# Editing a minibinder against a MarR family regulator

The target is a DNA-binding MarR family transcriptional regulator from Alphaproteobacteria.

Target sequence: MNSPDPAPPLPDRRDSVGYLTNWAARLLAKAMDDRLGPLGLASGYLPVFFALAGGAEMTQRDLAKLAAIEQPTMAATLARMERDGLVTRRPSPHDGRSALVALSAQAMQRVPDVVAAVADINGRALAGLSANEAAALRNALRTVIGNLEPGADTDPA

Starting binder: MKKFKTKEEARKEFEKLLEENKDDLSPKRVKRARKDLERNLKVLGPNGTIRYYKAIIELVKLFGLD

Backbone model:
């Protein structure tokens, strides 16, 4: 009977990919909210800004799919953005039962401020990393996302 | 701070921005930008339009959006 090896150290939260990415996401969201709050904006609006910037229009369903956000969550976000005057709706010419969502003129005027905030927070988050380290981090995250997205492990044939 | 006094100055700068950044912009995004330009000039004015498109280009570079 072999003697047991020493017990491994207790898990450190820094060693868990799931724990670290969720923690970083909360810190990024907080930093972004602090940066956007004085502008009357919220970090939760960003997926909608990203999807609709450049003049795109799409339904709530398509927005939720593009942003990988549950339909009820997207509905609540759009309702809040509409109250804030940031999005408009018009009937879809392709389906009279659905509406196309677009950024309002007010929101379009805010896009440069949103982009500046994003660049500032991302720059702060990556401070101290080399260009190669930042690229490696992004690539690793893309791999993690790819492994977890619906359909990633489905039968490819 | 750059100022564009006329829509024509902004149109020239717009085309310059597209050419300078063509490797980062999908054909779909370029096509939409050109289609929307005159409306955006009317809504945002010359300076607002150029600020807006510069920001869109920066956003695409940050996130790889199409």
């Amino acid at each position: 009977m072999n003697s047991p090896d020493p017990a491994p150290p207790l898990p450190d939260r820094r060693d868990s990919v799931g724990y670290l990415t969720n923690w970083a996401a909360r810190l990024l969201a907080k930093a972004m909210d602090d940066r956007l709050g004085p502008l009357g904006l919220a970090s939760g609006y960003l997926p909608v800004f990203f999807a609709l910037a450049g003049g795109a229009e799409m339904t709530q369903r398509d927005l939720a799919k593009l942003a990988a956000i549950e339909q009820p969550t997207m509905a609540a976000t759009l309702a809040r953005m509409e109250r804030d005057g940031l999005v408009t709706r018009r009937p879809s010419p392709h389906d009279g039962r659905s509406a196309l969502v677009a950024l309002s003129a007010q929101a379009m005027q805010r896009v440069p401020d949103v982009v500046a905030a994003v660049a500032d927070i991302n720059g702060r988050a990556l401070a101290g990393l080399s260009a190669n380290e930042a690229a490696a981090l992004r690539n690793a995250l893309r791999t993690v996302i790819g492994n977890l997205e619906p359909g990633a492990d489905t039968d490819p044939a | 701070m750059k100022k564009f006094k006329t829509k024509e100055e902004a149109r020239k700068e717009f085309e310059k921005l597209l050419e300078e950044n063509k490797d980062d912009l999908s054909p779909k995004r370029v096509k939409r930008a050109r289609k929307d330009l005159e409306r955006n000039l009317k809504v945002l004015g010359p300076n607002g339009t150029i600020r807006y498109y510069k920001a869109i280009i920066e956003l695409v570079k940050l996130f790889g959006l199409d």

Every structure and outcome here is computed rather than measured, with effects judged by comparing predicted interfaces.

1. Is L62N+L65I a neutral change as far as binding goes? No, it's predicted to be beneficial. In the binder's third helix, N62 gives up the leucine's contact with target A119, and Y52 stops packing against target G54. But I65, in the tail, settles against target F50, where L65 had no steady partner. That hydrophobic contact may outweigh the losses, though neither edit is tested alone. This candidate becomes the reference, the best design so far.

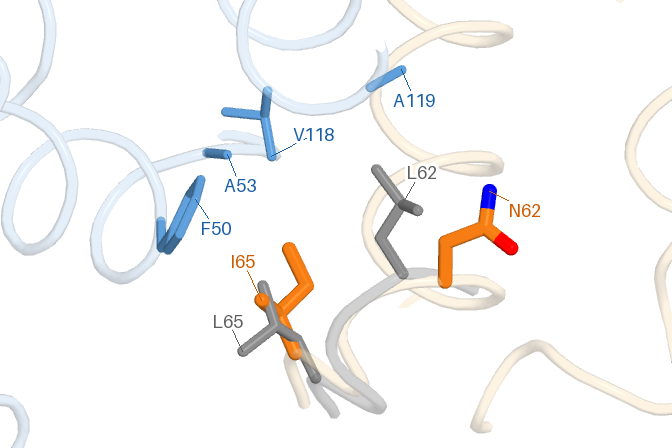
L62N+L65I near target F50 and A119, with old side chains in gray, new ones in orange and target residues in blue. Dashes in these pictures mark polar contacts in a single prediction; the discussion ignores those that don't recur across predictions.

2. Is this binder improved by Y52F+A55H+L59E? It appears not; predicted binding worsens sharply, and no reliable pose emerges. All three edits sit in helix 3. In the reference, Y52 hydrogen-bonds to the backbone of target G54 and rests on M108 and V111, A55 fits against target V111, P112 and V115, and L59 covers target F50 and V115. A missing hydroxyl, extra bulk or a charge among hydrophobic groups could each be responsible.

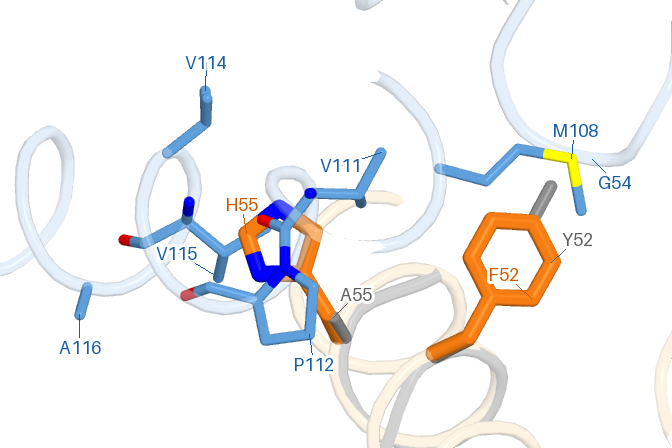
Y52F and A55H overlaid on the reference pose, near target G54, M108, V111, P112 and V115.

3. After R29Q+R32W+L44K, how well does this binder bind? Probably far less well than before, with no dependable placement on the target. Along helix 2 of the reference, R29 grazes target A53 and G54, R32 hydrogen-bonds to the target's G55 backbone, and L44 lies against target M108 and Q109. Tryptophan may be a poor substitute for a flexible arginine, and lysine puts a charge beside the methionine.

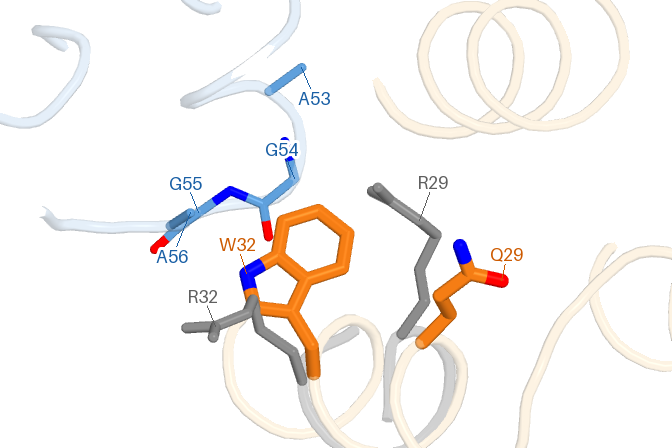
R32W and R29Q overlaid on the reference pose, beside target A53, G54, G55 and A56.

4. Does V43I+A55I leave binding unchanged? No, it's predicted to be very detrimental, and the pose becomes uncertain. Binder V43 in helix 2 touches target A105, while binder A55 nestles against target V111, P112 and V115. Both edits stay hydrophobic but add volume, so crowding is a plausible cause, especially where the alanine was.

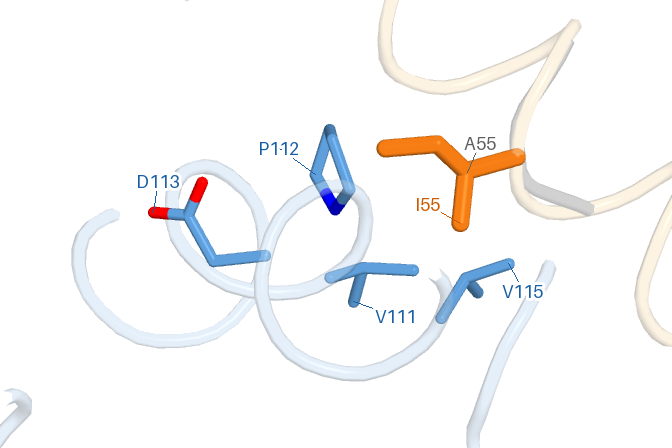
A55I overlaid on the reference pose, facing target V111, P112 and V115.

5. Is the binder improved by Y52F alone? It appears not; predicted binding falls steeply and the complex has no trustworthy arrangement. Phenylalanine keeps a ring that could meet target M108 and V111, but lacks tyrosine's hydroxyl. This points to the hydrogen bond with the target's G54 backbone as an important anchor.

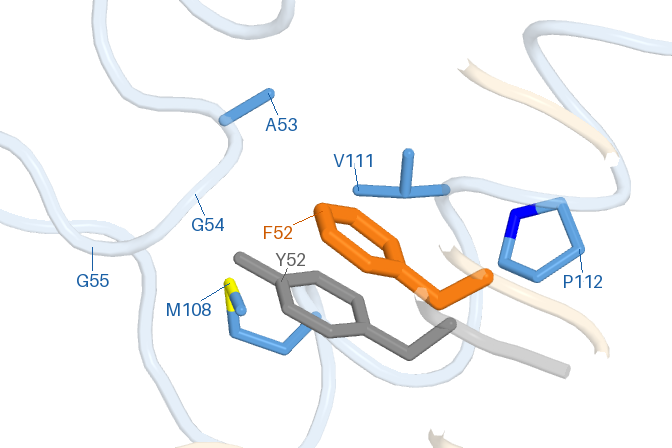
Y52F with target G54, M108 and V111.

6. After Y52D, how well does the binder bind? Probably much less well, and it cannot be placed with confidence. Aspartate is polar, but likely too short to reach target G54 as tyrosine does. It also replaces the ring on target M108 and V111 with a negative charge. Polarity alone does not seem to be enough here.

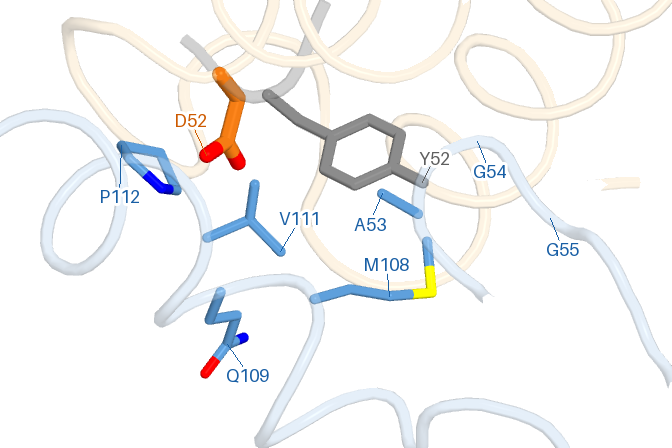
Y52D overlaid on the reference pose, near target G54, M108 and V111.

7. Is R51M+A55I+E58K a neutral change? No, it's predicted to do major harm, leaving no clear pose. In helix 3 of the reference, R51 leans on target P112 and forms a salt bridge with D113, which methionine cannot do. E58K reverses the charge of a side chain lying against target V115. A55I again enlarges the alanine, making it a suspect, though it never appears alone.

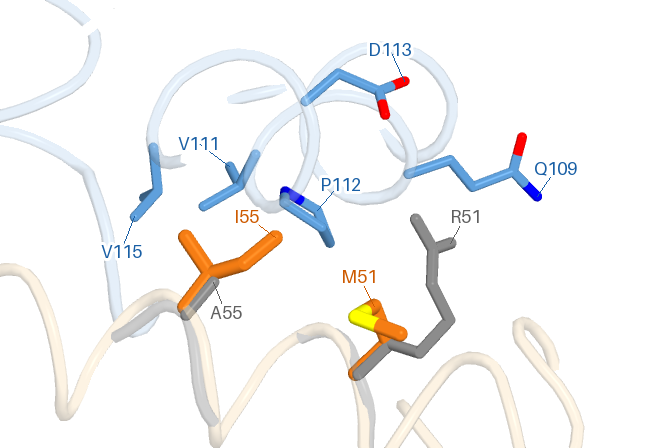
A55I and R51M overlaid on the reference pose, near target P112, D113 and V115.

8. Is this binder improved by K35R? It appears so; predicted binding is better. K35, in helix 2, has no lasting contact with the target, whereas R35 hydrogen-bonds to the backbone of target G55. Binder R32 also gains a hydrogen bond to the target's G54 backbone. Arginine keeps the charge but has a longer reach and more donor groups, which likely suits the exposed backbone of this glycine-rich loop. K35R joins the reference.

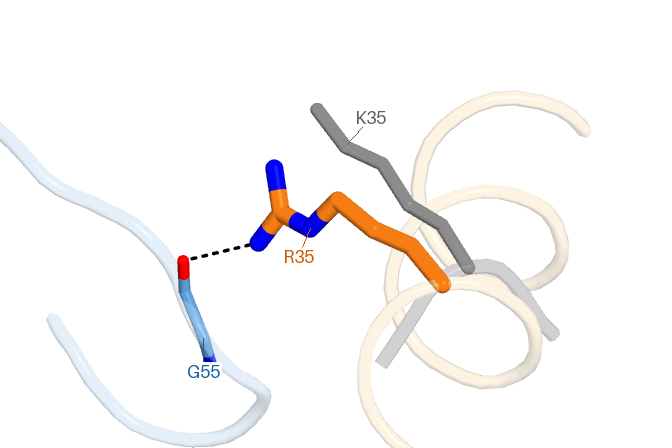
K35R beside target G55.

9. After D36A+I56G+E58Q, how well does the binder bind? Probably far less well, as the prediction settles on no convincing pose. In the reference, D36 of helix 2 only brushes target G54 and G55, I56 of helix 3 rests on target A53 and G54, and E58 meets target V115. I56G is the likeliest culprit, since glycine removes the side chain and tends to weaken helices, but the other edits may contribute.

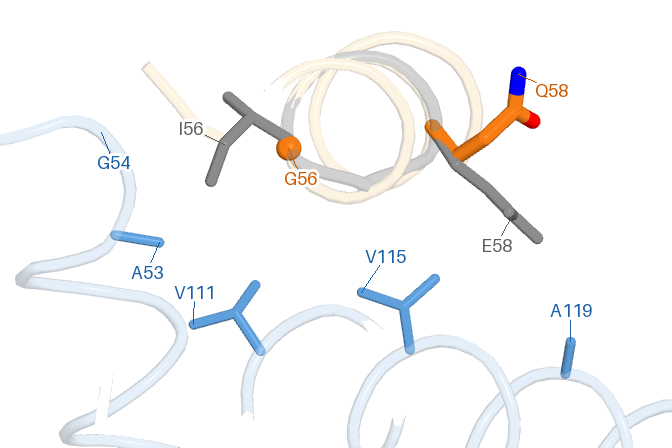
I56G and E58Q overlaid on the reference pose, near target A53, G54 and V115.

10. With R35 in place, is Y52F neutral? No, it's predicted to be strongly detrimental, although this time there is a pose to inspect. F52 contacts target A53, G54, M108 and V111 but makes no hydrogen bond to G54. Binder R32 loses its own bond to target G54 and its packing on G55 and A56, while binder R39 gains a bond to the target's G55 backbone. Ring packing apparently cannot make up for the hydroxyl.

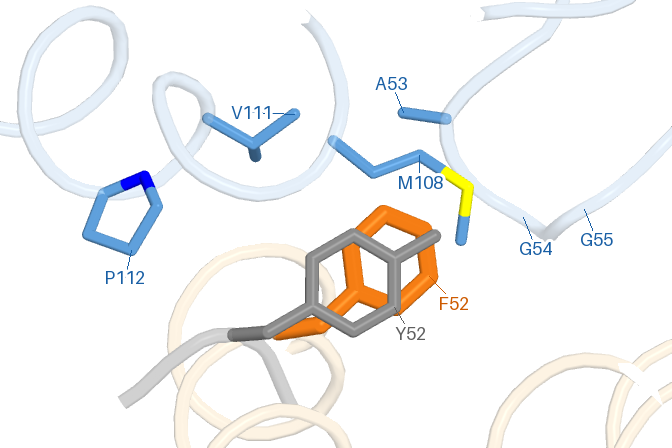
Y52F among target A53, G54, M108 and V111.

11. Is the binder improved by R32M+F63L+I65R? It appears not; predicted binding is much worse and the docking is unresolved. Methionine cannot reproduce R32's hydrogen bond to target G54. At the end of helix 3, F63L shrinks the side chain resting on target V118, and I65R puts a charge in place of the hydrophobic contact with target F50. Any of these could matter.

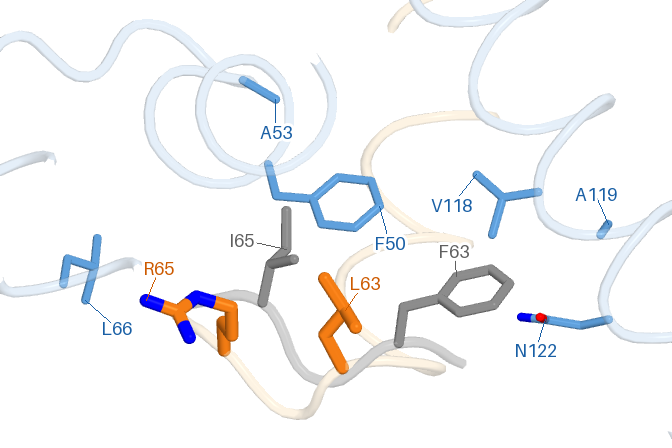
F63L and I65R overlaid on the reference pose, near target F50 and V118.

12. After Y52F+Y53N, how well does it bind? Probably far less well, with no reliable pose. Binder Y53, in helix 3, makes no steady contact with the target, so any effect of changing it may be indirect. Y52F removes the hydroxyl that bonds to target G54, and on its own already causes a large predicted loss. Asparagine next door does not rescue it.

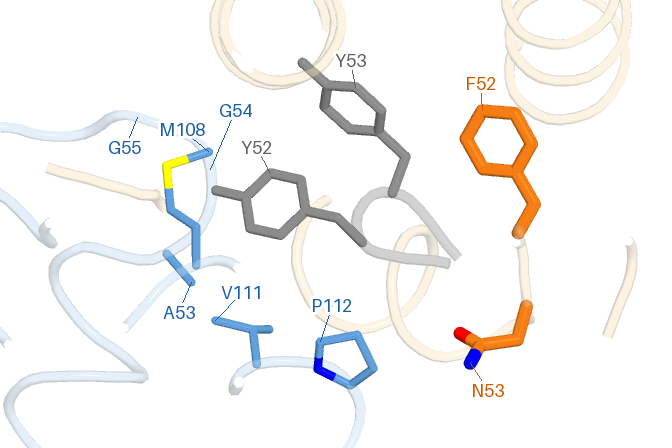
Y52F+Y53N overlaid on the reference pose, near target G54, M108 and V111.

13. Is R35K+L44G+Y52A neutral for binding? No, it's predicted to be highly detrimental, and the binder shifts position. K35 loses the arginine's bond to target G55. G44 leaves target M108 and only skims Q109, while A52 loses the bond to target G54 and just grazes M108 and P112. Other binder residues let go too: R32 of its bond to target G54, I56 of G54, and E58 of V115. The shorter side chains seem unable to hold the helices in place.

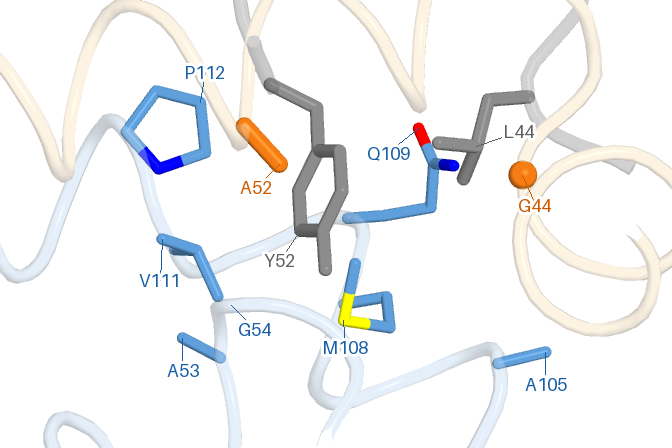
Y52A and L44G with target G54, M108, Q109 and P112.

14. Is this binder improved by F4I+K54I+I56V? It appears so; the prediction is for better binding. Neither binder position 4, in the opening loop, nor 54, in helix 3, touches the target steadily before or after. V56 keeps the isoleucine's contacts with target A53 and G54, and binder R32 actually loses its hydrogen bond to G54. The contacts don't explain the gain, and no single edit can be credited. All three are carried into the reference.

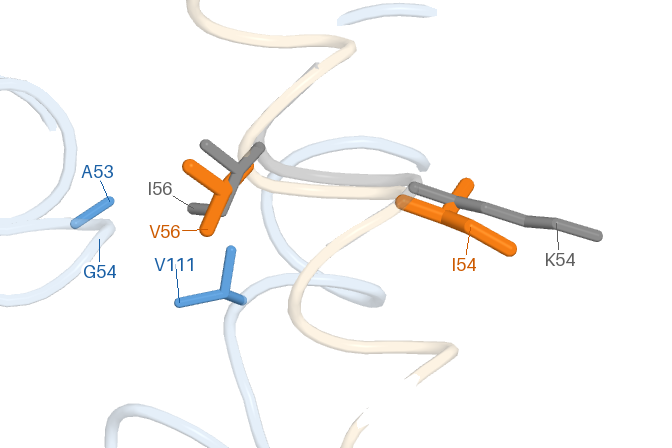
I56V and K54I with target A53, G54 and V111.

15. After R29I+Y52N+V56R, how well does the binder bind? Probably much less well, and its placement is uncertain. In the reference, R29 hydrogen-bonds to the backbone of target A53, which an isoleucine side chain cannot do. N52 can form hydrogen bonds but lacks tyrosine's reach and ring. R56 brings a long, charged group to where compact valine sits against target A53 and G54.

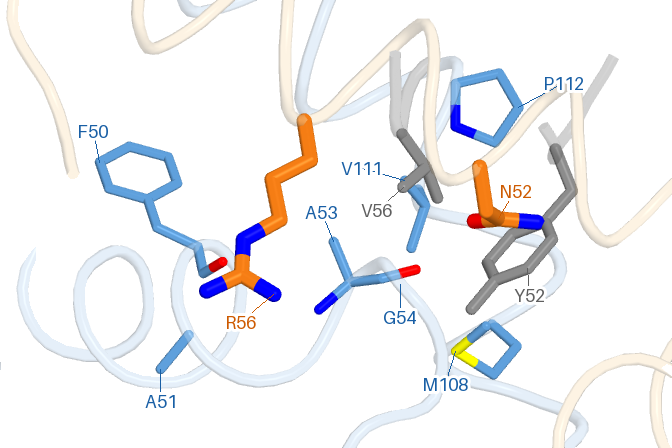
Y52N and V56R near target A53, G54, M108 and V111.

16. Does L44V+A55G+L59F leave binding as it is? No, it's predicted to be a severe setback, without a credible pose. Valine shortens the side chain on target M108 and Q109, glycine removes the methyl against target V111, P112 and V115, and phenylalanine adds bulk against target F50 and V115. No charge changes, so fit or helix stability may be the problem.

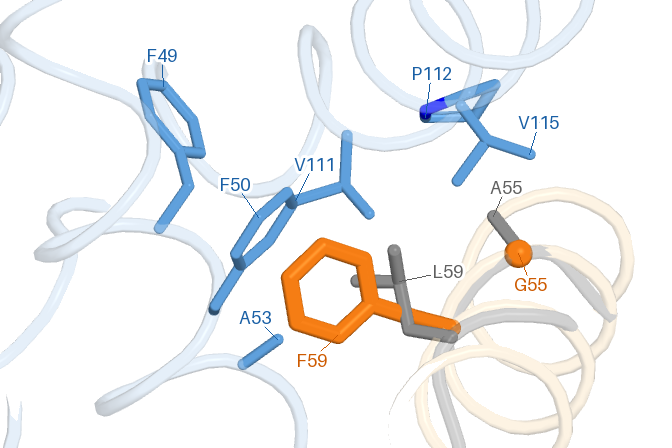
L59F and A55G overlaid on the reference pose, near target F50, V111, P112 and V115.

17. Is the binder improved by R29N+L44A+Y52Q? It appears not; predicted binding drops heavily and no firm pose is found. N29 may be too short to keep arginine's bond to target A53, and A44 offers little surface to target M108 and Q109. Q52, like every other substitute tried there, lacks the combination of ring and hydroxyl that serves target M108, V111 and G54 together.

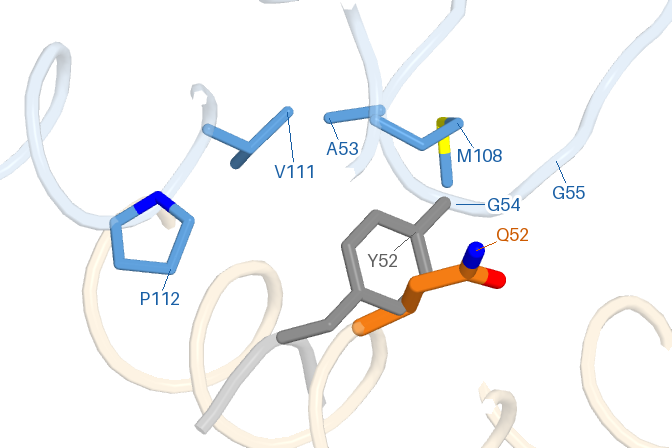
Y52Q near target G54, M108 and V111.

18. After N40Q+L44K, how well does it bind? Probably far less well, with the complex again poorly defined. In the reference, helix 2 residues N40 and L44 both lie against target M108, and L44 also meets Q109. Lengthening one and charging the other may spoil the fit around that methionine, though their effects cannot be separated.

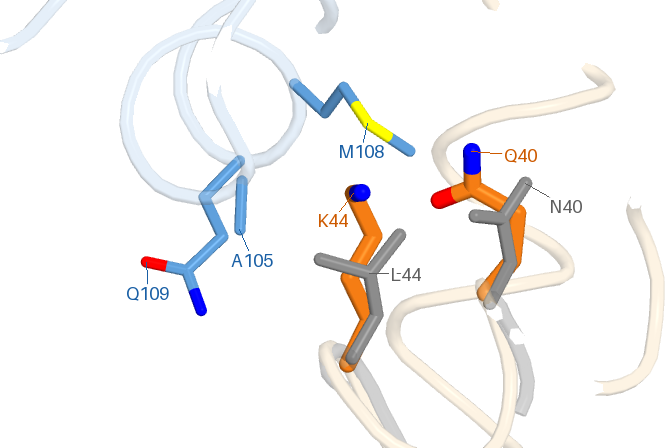
L44K and N40Q overlaid on the reference pose, near target A105, M108 and Q109.

The best design overall is candidate 14, which carries F4I+K35R+K54I+I56V+L62N+L65I. It has a confidently modelled interface and is predicted to bind far better than the starting binder.

Final binder: MKKIKTKEEARKEFEKLLEENKDDLSPKRVKRARRDLERNLKVLGPNGTIRYYIAVIELVKNFGID

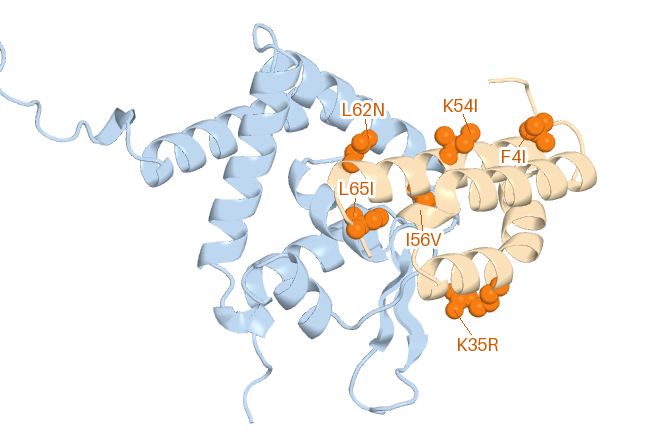
The whole final complex, with the target in pale blue, the binder in pale orange and side chains that differ from the start as orange spheres.

So what does this target want? The predictions favor hydrogen bonds to the backbone of its A53–G55 loop. The clearest requirement is tyrosine at binder position 52, bonding to target G54 while its ring rests on M108 and V111. Arginine is favored over lysine at binder position 35, where it reaches target G55. The best design also keeps R29 and R32 against this loop.

Beside the loop, the predictions favor closely fitted hydrophobic side chains: L44 on target M108, a small A55 against target V111, P112 and V115, valine or isoleucine at 56 on target A53 and G54, L59 and I65 on target F50, and F63 on target V118. Binder N40, V43, R51 and E58 complete the contact surface. These preferences are less certain, since they come from combined edits.

The predictions argue most firmly against replacing Y52, even with phenylalanine. More tentatively, they argue against enlarging A55, putting glycine at the contacting helix positions, shortening L44, or placing a charge at binder positions 44, 56, 59 or 65.